# Fitting a minibinder to a cyanobacterial DUF2949 protein

A binding site that mixes oily and charged side chains poses a double problem. Nonpolar groups gain from being buried, whereas charged groups resist leaving water unless they meet a suitable partner. The target here, a DUF2949 domain-containing protein from Cyanophyceae, offered such a mixture to a 92-residue minibinder.

Target sequence: MSPSEQNQKLVRFLQQELNIPAESIALVQRHPELPYSSFPMLLWRYGLITIGQLERIFDWLDHSLCHSANQL

Starting binder: SSEVEREFISRIESLVNQVPEDEEFKKTVIELAEAALEAALEEEAEEEGVEAPGELDDETAERVAEKAVRIVKRMIKLLLADYERKKREQQQ

Folding the sequences together gives this model.
């Protein structure tokens, strides 16, 4: 699965399961990277998601990436 | 309690000893870990209806700290991947 496809699936998860506003997602997508940046970390560092939501994102990523990586 | 927080920081420092010798990177990891613990304790306090995280009993605070450690380990993996990618790009 390409990084672009993974990112699009993550965005759908944020909007549909976590109800994160599209404006918040777009804000992070447009801004220059912080050092050591990743999309979930930027969302949390900007205060756009809670720590519980970040944990749910990590759980989602682990299940999605683990299944794909293990099969490869 | 303050003992839970001290034990948490000690555990994070052990994890940081395994990351690259880059003082700014290590500092960033520690700051994010402290923020994660504070956020997790505050969220738990709100869910239990207590006025402040300091009013959580020790068992609850320890459980939340263990959760925060797991979150920080995941944060470190993402931060390391990005750090290593940028280091390779700089060698070009």
């Amino acid at each position: 699965m390409s990084p672009s496809e993974q990112n699009q699936k993550l965005v759908r998860f944020l909007q549909q399961e976590l109800n994160i506003p599209a404006e918040s997602i777009a804000l992070v997508q447009r801004h220059p990277e912080l050092p050591y940046s990743s999309f979930p970390m930027l969302l949390w560092r900007y205060g756009l998601i809670t720590i519980g939501q970040l944990e749910r994102i990590f759980d989602w990523l682990d299940h999605s990436l683990c299944h794909s990586a293990n099969q490869l | 309690s303050s003992e839970v927080e001290r034990e948490f920081i000690s555990r994070i420092e052990s994890l940081v000893n395994q990351v690259p010798e880059d003082e700014e990177f290590k500092k960033t990891v520690i700051e994010l870990a402290e923020a994660a613990l504070e956020a997790a304790l505050e969220e738990e306090a709100e869910e239990e209806g207590v006025e402040a995280p300091g009013e959580l009993d020790d068992e609850t605070a320890e459980r939340v700290a263990e959760k925060a450690v797991r979150i920080v380990k995941r944060m470190i993996k993402l931060l390391l991947a990005d750090y290593e990618r940028k280091k390779r790009e700089q060698q070009q």

The site combined helices bearing the target's nonpolar M41, W44, I51 and F58 and acidic E55, D59 and D62 with a loop containing Y36, S37 and S38. The binder approached it with helices 2 and 3. All structures and binding changes were computed, not measured. Each variant carried several swaps in the binder and was compared with the working design, the best one found up to that point.

## 1. K67A, I71S and R74Y

When K67A, I71S and R74Y were applied to the starting binder, predicted binding went down. All lay on helix 3. Alanine gave up the salt bridge to the target's E55, and serine kept only F58 from isoleucine's contacts with the target's I51, E55 and F58. Tyrosine lay against the target's F58, L61 and D62 but could not pair charges with D62. Lost charge pairing and thinner packing may both have mattered.

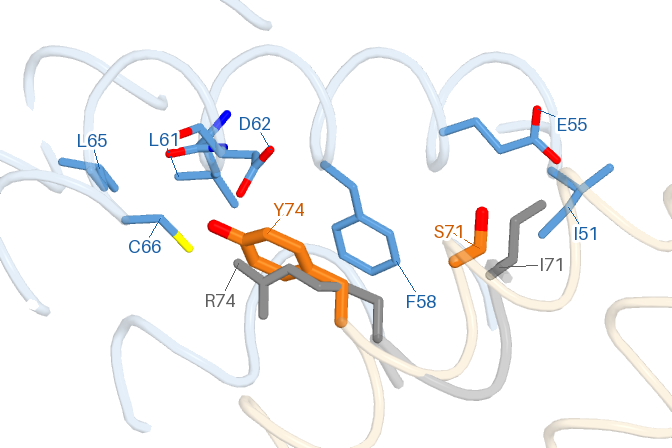
R74Y and I71S near the target's I51, E55, F58 and D62, with old side chains in gray, new ones in orange and target residues in blue. These views use one predicted model apiece and draw its polar contacts as dashes; only those that persist from model to model count as bonds in the text.

## 2. F25E and L32I

The prediction for F25E with L32I was essentially no change in binding. On helix 2, the branched isoleucine still met the target's R45 but no longer W44. Glutamate reached the target's Y36, whereas the phenylalanine had lacked a steady partner. These small changes may have offset each other, and the working design stayed as it was.

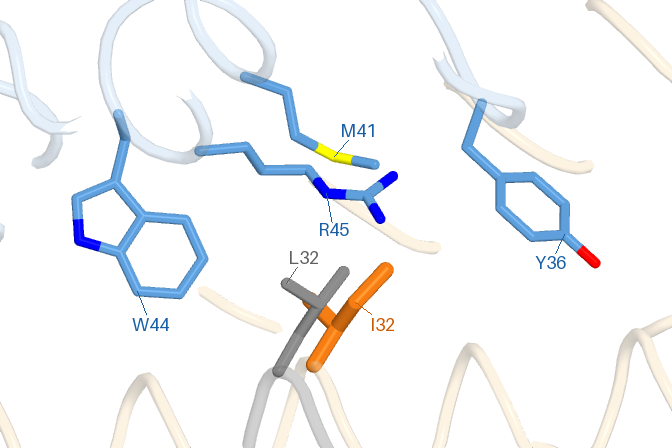
L32I beside the target's M41, W44 and R45.

## 3. A36M, M75L and L79V

The binder was changed by A36M, M75L and L79V, and modelled binding was impaired. Leucine at 75 retained the target's M41 and F58 but lost W44, perhaps because it lacks methionine's reach. The new methionine at 36 met that tryptophan as alanine had, while position 79 remained without a steady contact. Helix 2 also loosened, with the binder's A35, A39 and E43 all losing contacts.

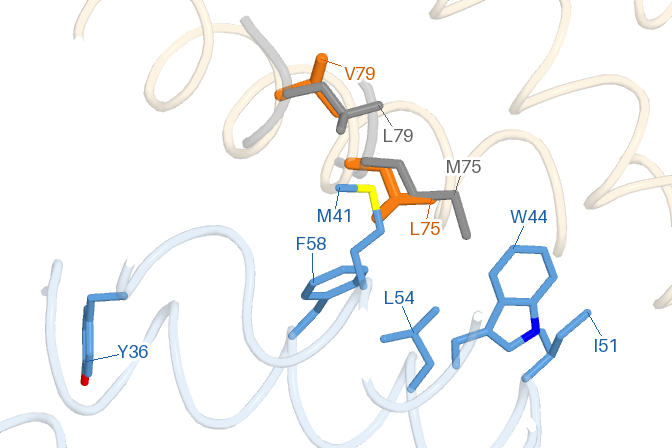
M75L and L79V near the target's M41, W44 and F58.

## 4. F25L, K67L and R74L

The variant carrying F25L, K67L and R74L was predicted to be a weaker binder than the working design. It could not be placed on the target with confidence, so its contacts were unknown. The original F25 had no steady partner, but the binder's K67 and R74 had paired with the target's E55 and D62. Leucine cannot form salt bridges, which offered a plausible explanation.

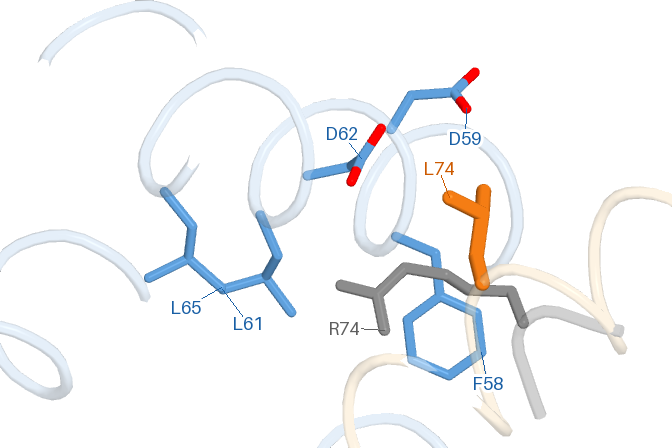
R74L near the target's F58, D59 and D62.

## 5. K67R, R74H and Y83F

Together, K67R, R74H and Y83F left predicted affinity about the same. Arginine preserved the salt bridge to the target's E55. Histidine rested on the target's F58 and hydrogen-bonded to D62, while position 83 had no steady contact before or after. Keeping polar partners for these acids apparently sufficed in this background, but the swaps were not retained.

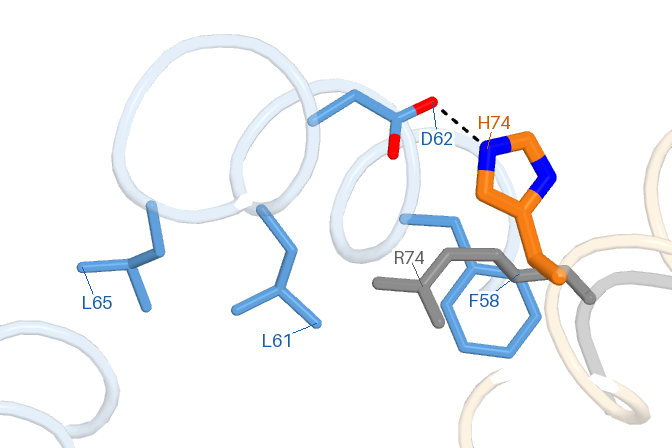
R74H beside the target's F58 and D62.

## 6. A35P, E51A and L78M

When A35P, E51A and L78M were applied, predicted binding rose sharply. On helix 3, leucine at 78 had covered the target's M41 and F58; the longer, more flexible methionine also reached S38 and P40. Proline at 35 only grazed the target's W44, and the binder's loop position 51 made no steady contact in either form.

Nearby, the binder's L32 and L79 gained contact with the target's M41, and the L32 backbone hydrogen-bonded to W44, although the binder's A36, E43 and K67 each lost some contact. Methionine's wider coverage or a proline-induced adjustment of helix 2 could have helped, but neither was tested alone. All three swaps entered the working design.

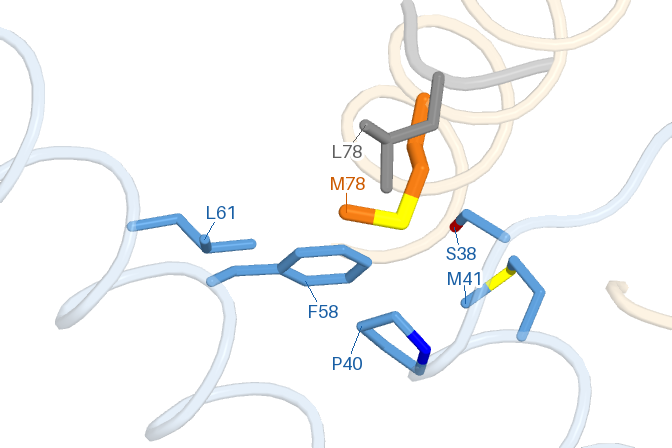
L78M among the target's S38, P40, M41 and F58.

## 7. E24D, R74M and M75T

The prediction for E24D, R74M and M75T was a large loss of binding. In the new working design, the binder's R74 paired with the target's D59 and D62 and hydrogen-bonded to the backbone of F58. Methionine kept only packing contacts there. The binder's M75 had spanned the target's M41, W44, L54 and F58, but the small, polar threonine reached only M41. Aspartate at 24 lost contact with the target's P35 and Y36. The interface was probably weakened in several places at once.

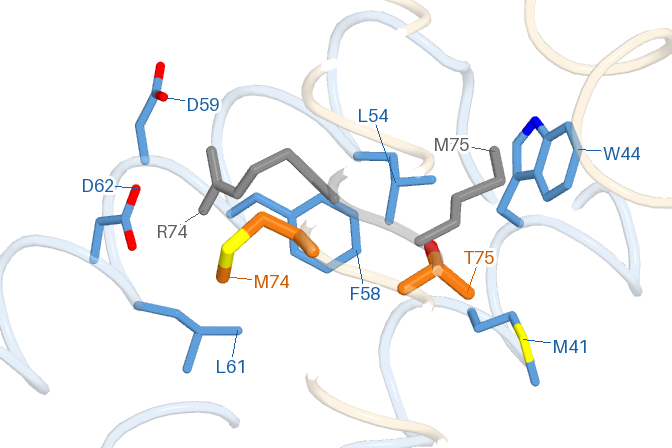
R74M and M75T near the target's M41, W44, F58, D59 and D62.

## 8. L32N, R74H and M75E

The binder was changed by L32N, R74H and M75E, and predicted binding declined. The pose shifted. Asparagine left the target's M41, W44 and R45 to hydrogen-bond with Y36 and S37, and glutamate hydrogen-bonded with the target's S38 while keeping M41. Histidine made a hydrogen bond to the target's D62 in place of arginine's salt bridges. The polar groups at 32 and 75 thus found partners in the loop, but apparently did not make up for the lost nonpolar packing.

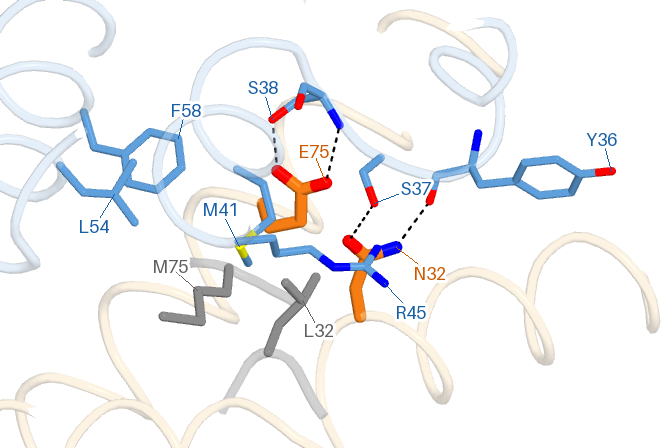
M75E and L32N near the target's Y36, S37, S38 and M41.

## 9. A36L, M75V and D82K

The variant with A36L, M75V and D82K was predicted to bind much more weakly. Valine at 75 lost the target's W44 and L54, again suggesting that a shorter side chain fitted poorly. Leucine at 36 made fuller contact with the target's W44 and I51, but the binder's L32 lost W44 and R45. Lysine at 82 exchanged the target's Y36 for S38 and a salt bridge with E33. New peripheral contacts seemingly could not offset losses at the centre.

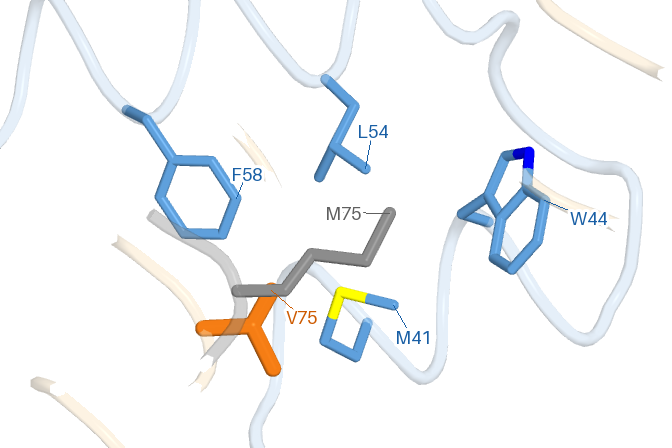
M75V among the target's M41, W44, L54 and F58.

## 10. T28S, E43K and R74G

Together, T28S, E43K and R74G lowered predicted affinity greatly. The binder's T28 and E43 had only brushed the target, and their replacements did no more. Glycine at 74 removed the salt bridges to the target's D59 and D62 and most contact with F58; it also tends to destabilize helices. The binder's R70 and K77 picked up the target's E55 and D62, respectively, without rescuing the variant. R74G was the likeliest cause, though it was not isolated.

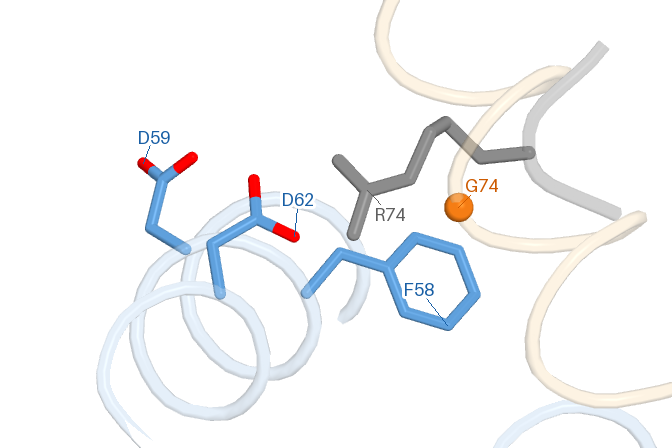
R74G near the target's F58, D59 and D62.

## 11. K67R and K86R

When K67R and K86R were applied, predicted binding stayed roughly flat. Position 67 kept its salt bridge to the target's E55. Farther along helix 3, arginine at 86 lost lysine's salt bridge to the target's E33, but hydrogen-bonded to that residue's backbone and stayed against P35. Both swaps conserved charge, which may explain the tolerance. The working design was unchanged.

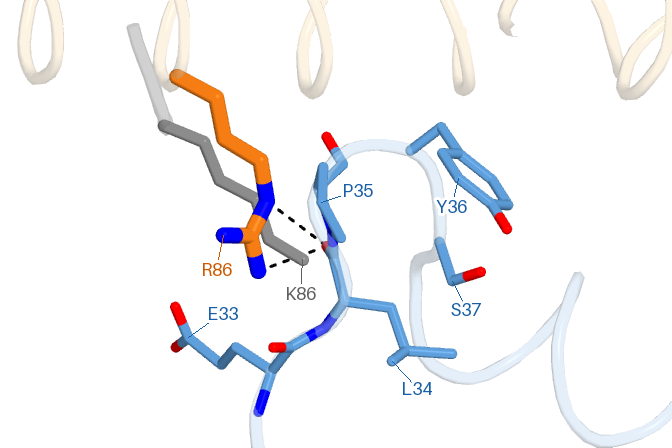
K86R beside the target's E33, L34 and P35.

## 12. L32Y and A40I

The prediction for L32Y with A40I was a steep loss of binding. Tyrosine kept leucine's contacts with the target's M41, W44 and R45, including the backbone hydrogen bond. Isoleucine settled against the target's I51, which alanine had scarcely reached. The contacts did not explain the result, although crowding by the larger side chains on helix 2 was possible.

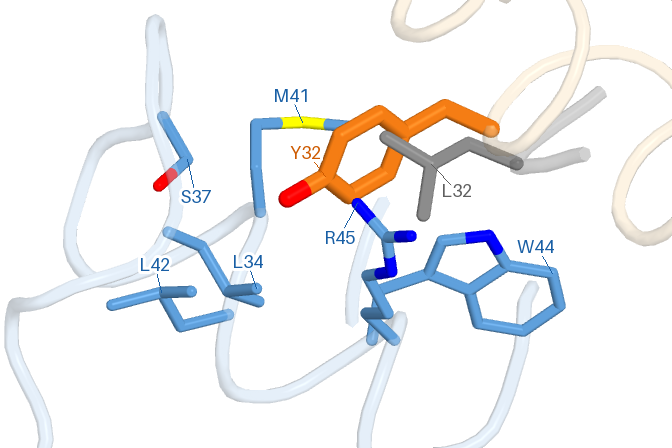
L32Y beside the target's M41, W44 and R45.

## 13. K67R and D82G

The binder was changed by K67R and D82G, and modelled binding weakened. Arginine again paired with the target's E55. Glycine lost aspartate's hydrogen bond to the backbone of the target's S37 and most of its contact with Y36, while the binder's L32 disengaged from W44. Because K67R had appeared in neutral variants, suspicion fell on D82G, which may have loosened the hold on the target's loop or destabilized helix 3.

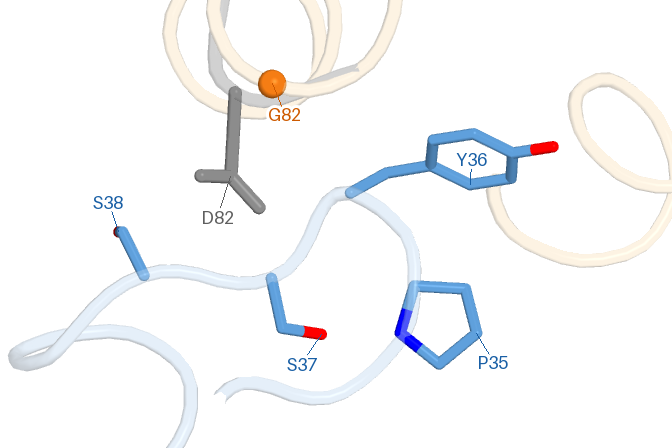
D82G near the target's Y36, S37 and S38.

## 14. K86R and E89A

The variant with K86R and E89A was predicted to be the stronger binder. Arginine left lysine's partners, the target's E33, L34 and P35, to lie against Y36. Alanine also met that tyrosine, whereas glutamate had made no steady contact. The binder's D82 gained a hydrogen bond to the target's S38, while its F25 and Y83 lost Y36.

K86R had brought no gain alongside K67R, so removing the glutamate may have let the end of helix 3 sit better against the loop. E89A was not tested alone, however. Both swaps joined the working design.

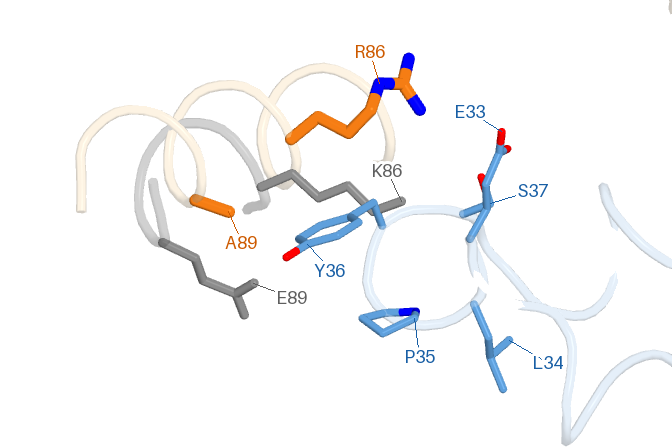
K86R and E89A near the target's P35, Y36 and S37.

## 15. E43F, M78R and R86N

Together, E43F, M78R and R86N lowered predicted affinity sharply. The pose moved, and arginine at 78 abandoned the target's S38, P40 and M41, keeping F58 while reaching L61 and a salt bridge with D62. Its charge seemed ill suited to the methionine's largely nonpolar surroundings. Phenylalanine traded a hydrogen bond to the backbone of the target's G52 for packing on I51 and G52, and asparagine lost the target's Y36.

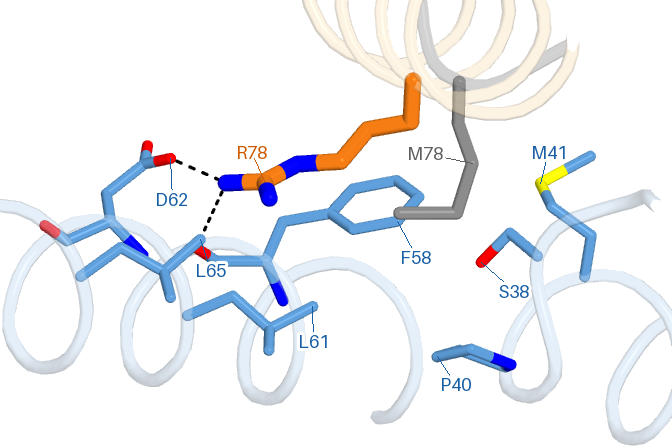
M78R near the target's M41, F58, L61 and D62.

## 16. T28S, K67Y and R74H

When T28S, K67Y and R74H were applied, predicted binding fell steeply. Position 28 had no steady contact either way. Tyrosine touched the target's E55 without a salt bridge, and histidine hydrogen-bonded to D62 but lost D59. The binder's L32 also let go of the target's W44. R74H had been tolerated in variant 5, but there position 67 stayed positive and the starting arginine had lacked the D59 pairing, so there may have been less to lose.

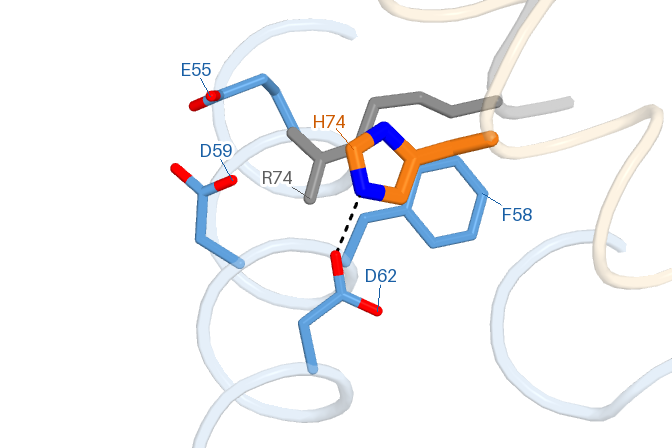
R74H near the target's F58, D59 and D62.

## What the target wants from a binder

The best design overall was variant 14, which combined A35P, E51A, L78M, K86R and E89A. Its modelled interface was confident, and it was predicted to bind far better than the starting binder.

Final binder: SSEVEREFISRIESLVNQVPEDEEFKKTVIELAEPALEAALEEEAEEEGVAAPGELDDETAERVAEKAVRIVKRMIKMLLADYERRKRAQQQ

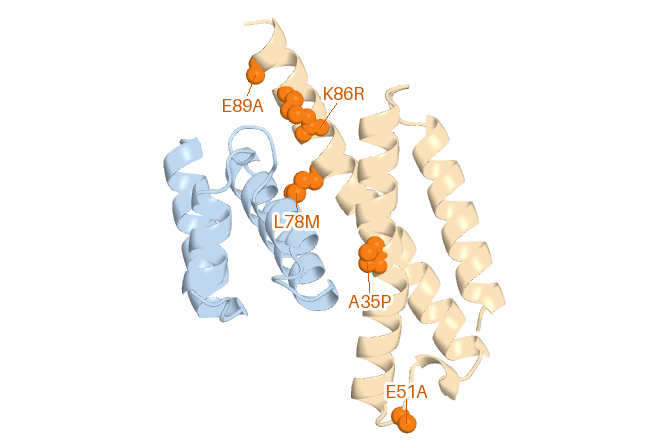
The final complex, with the target in pale blue, the binder in pale orange and side chains that differ from the start as orange spheres.

The predictions favored a nonpolar centre, with the binder's L32, M75 and M78 covering the target's M41, W44 and F58, and its A39 and I71 meeting I51. Long, flexible methionines appeared to suit positions 75 and 78. Beside this centre, the predictions favored lysine or arginine at binder position 67 for the target's E55, and arginine at 74 for D59 and D62. Against the target's loop, they favored the binder's D82 for hydrogen bonding, with R86 and A89 resting on Y36.

Although swaps were tested only in groups, the predictions argued against shortening M75, placing polar or charged groups at 32, 75 or 78, enlarging 32 and 40 together, introducing glycine at 74 or 82, and removing the positive charges at both 67 and 74. New contacts at the edges did not appear to compensate for disturbing the centre.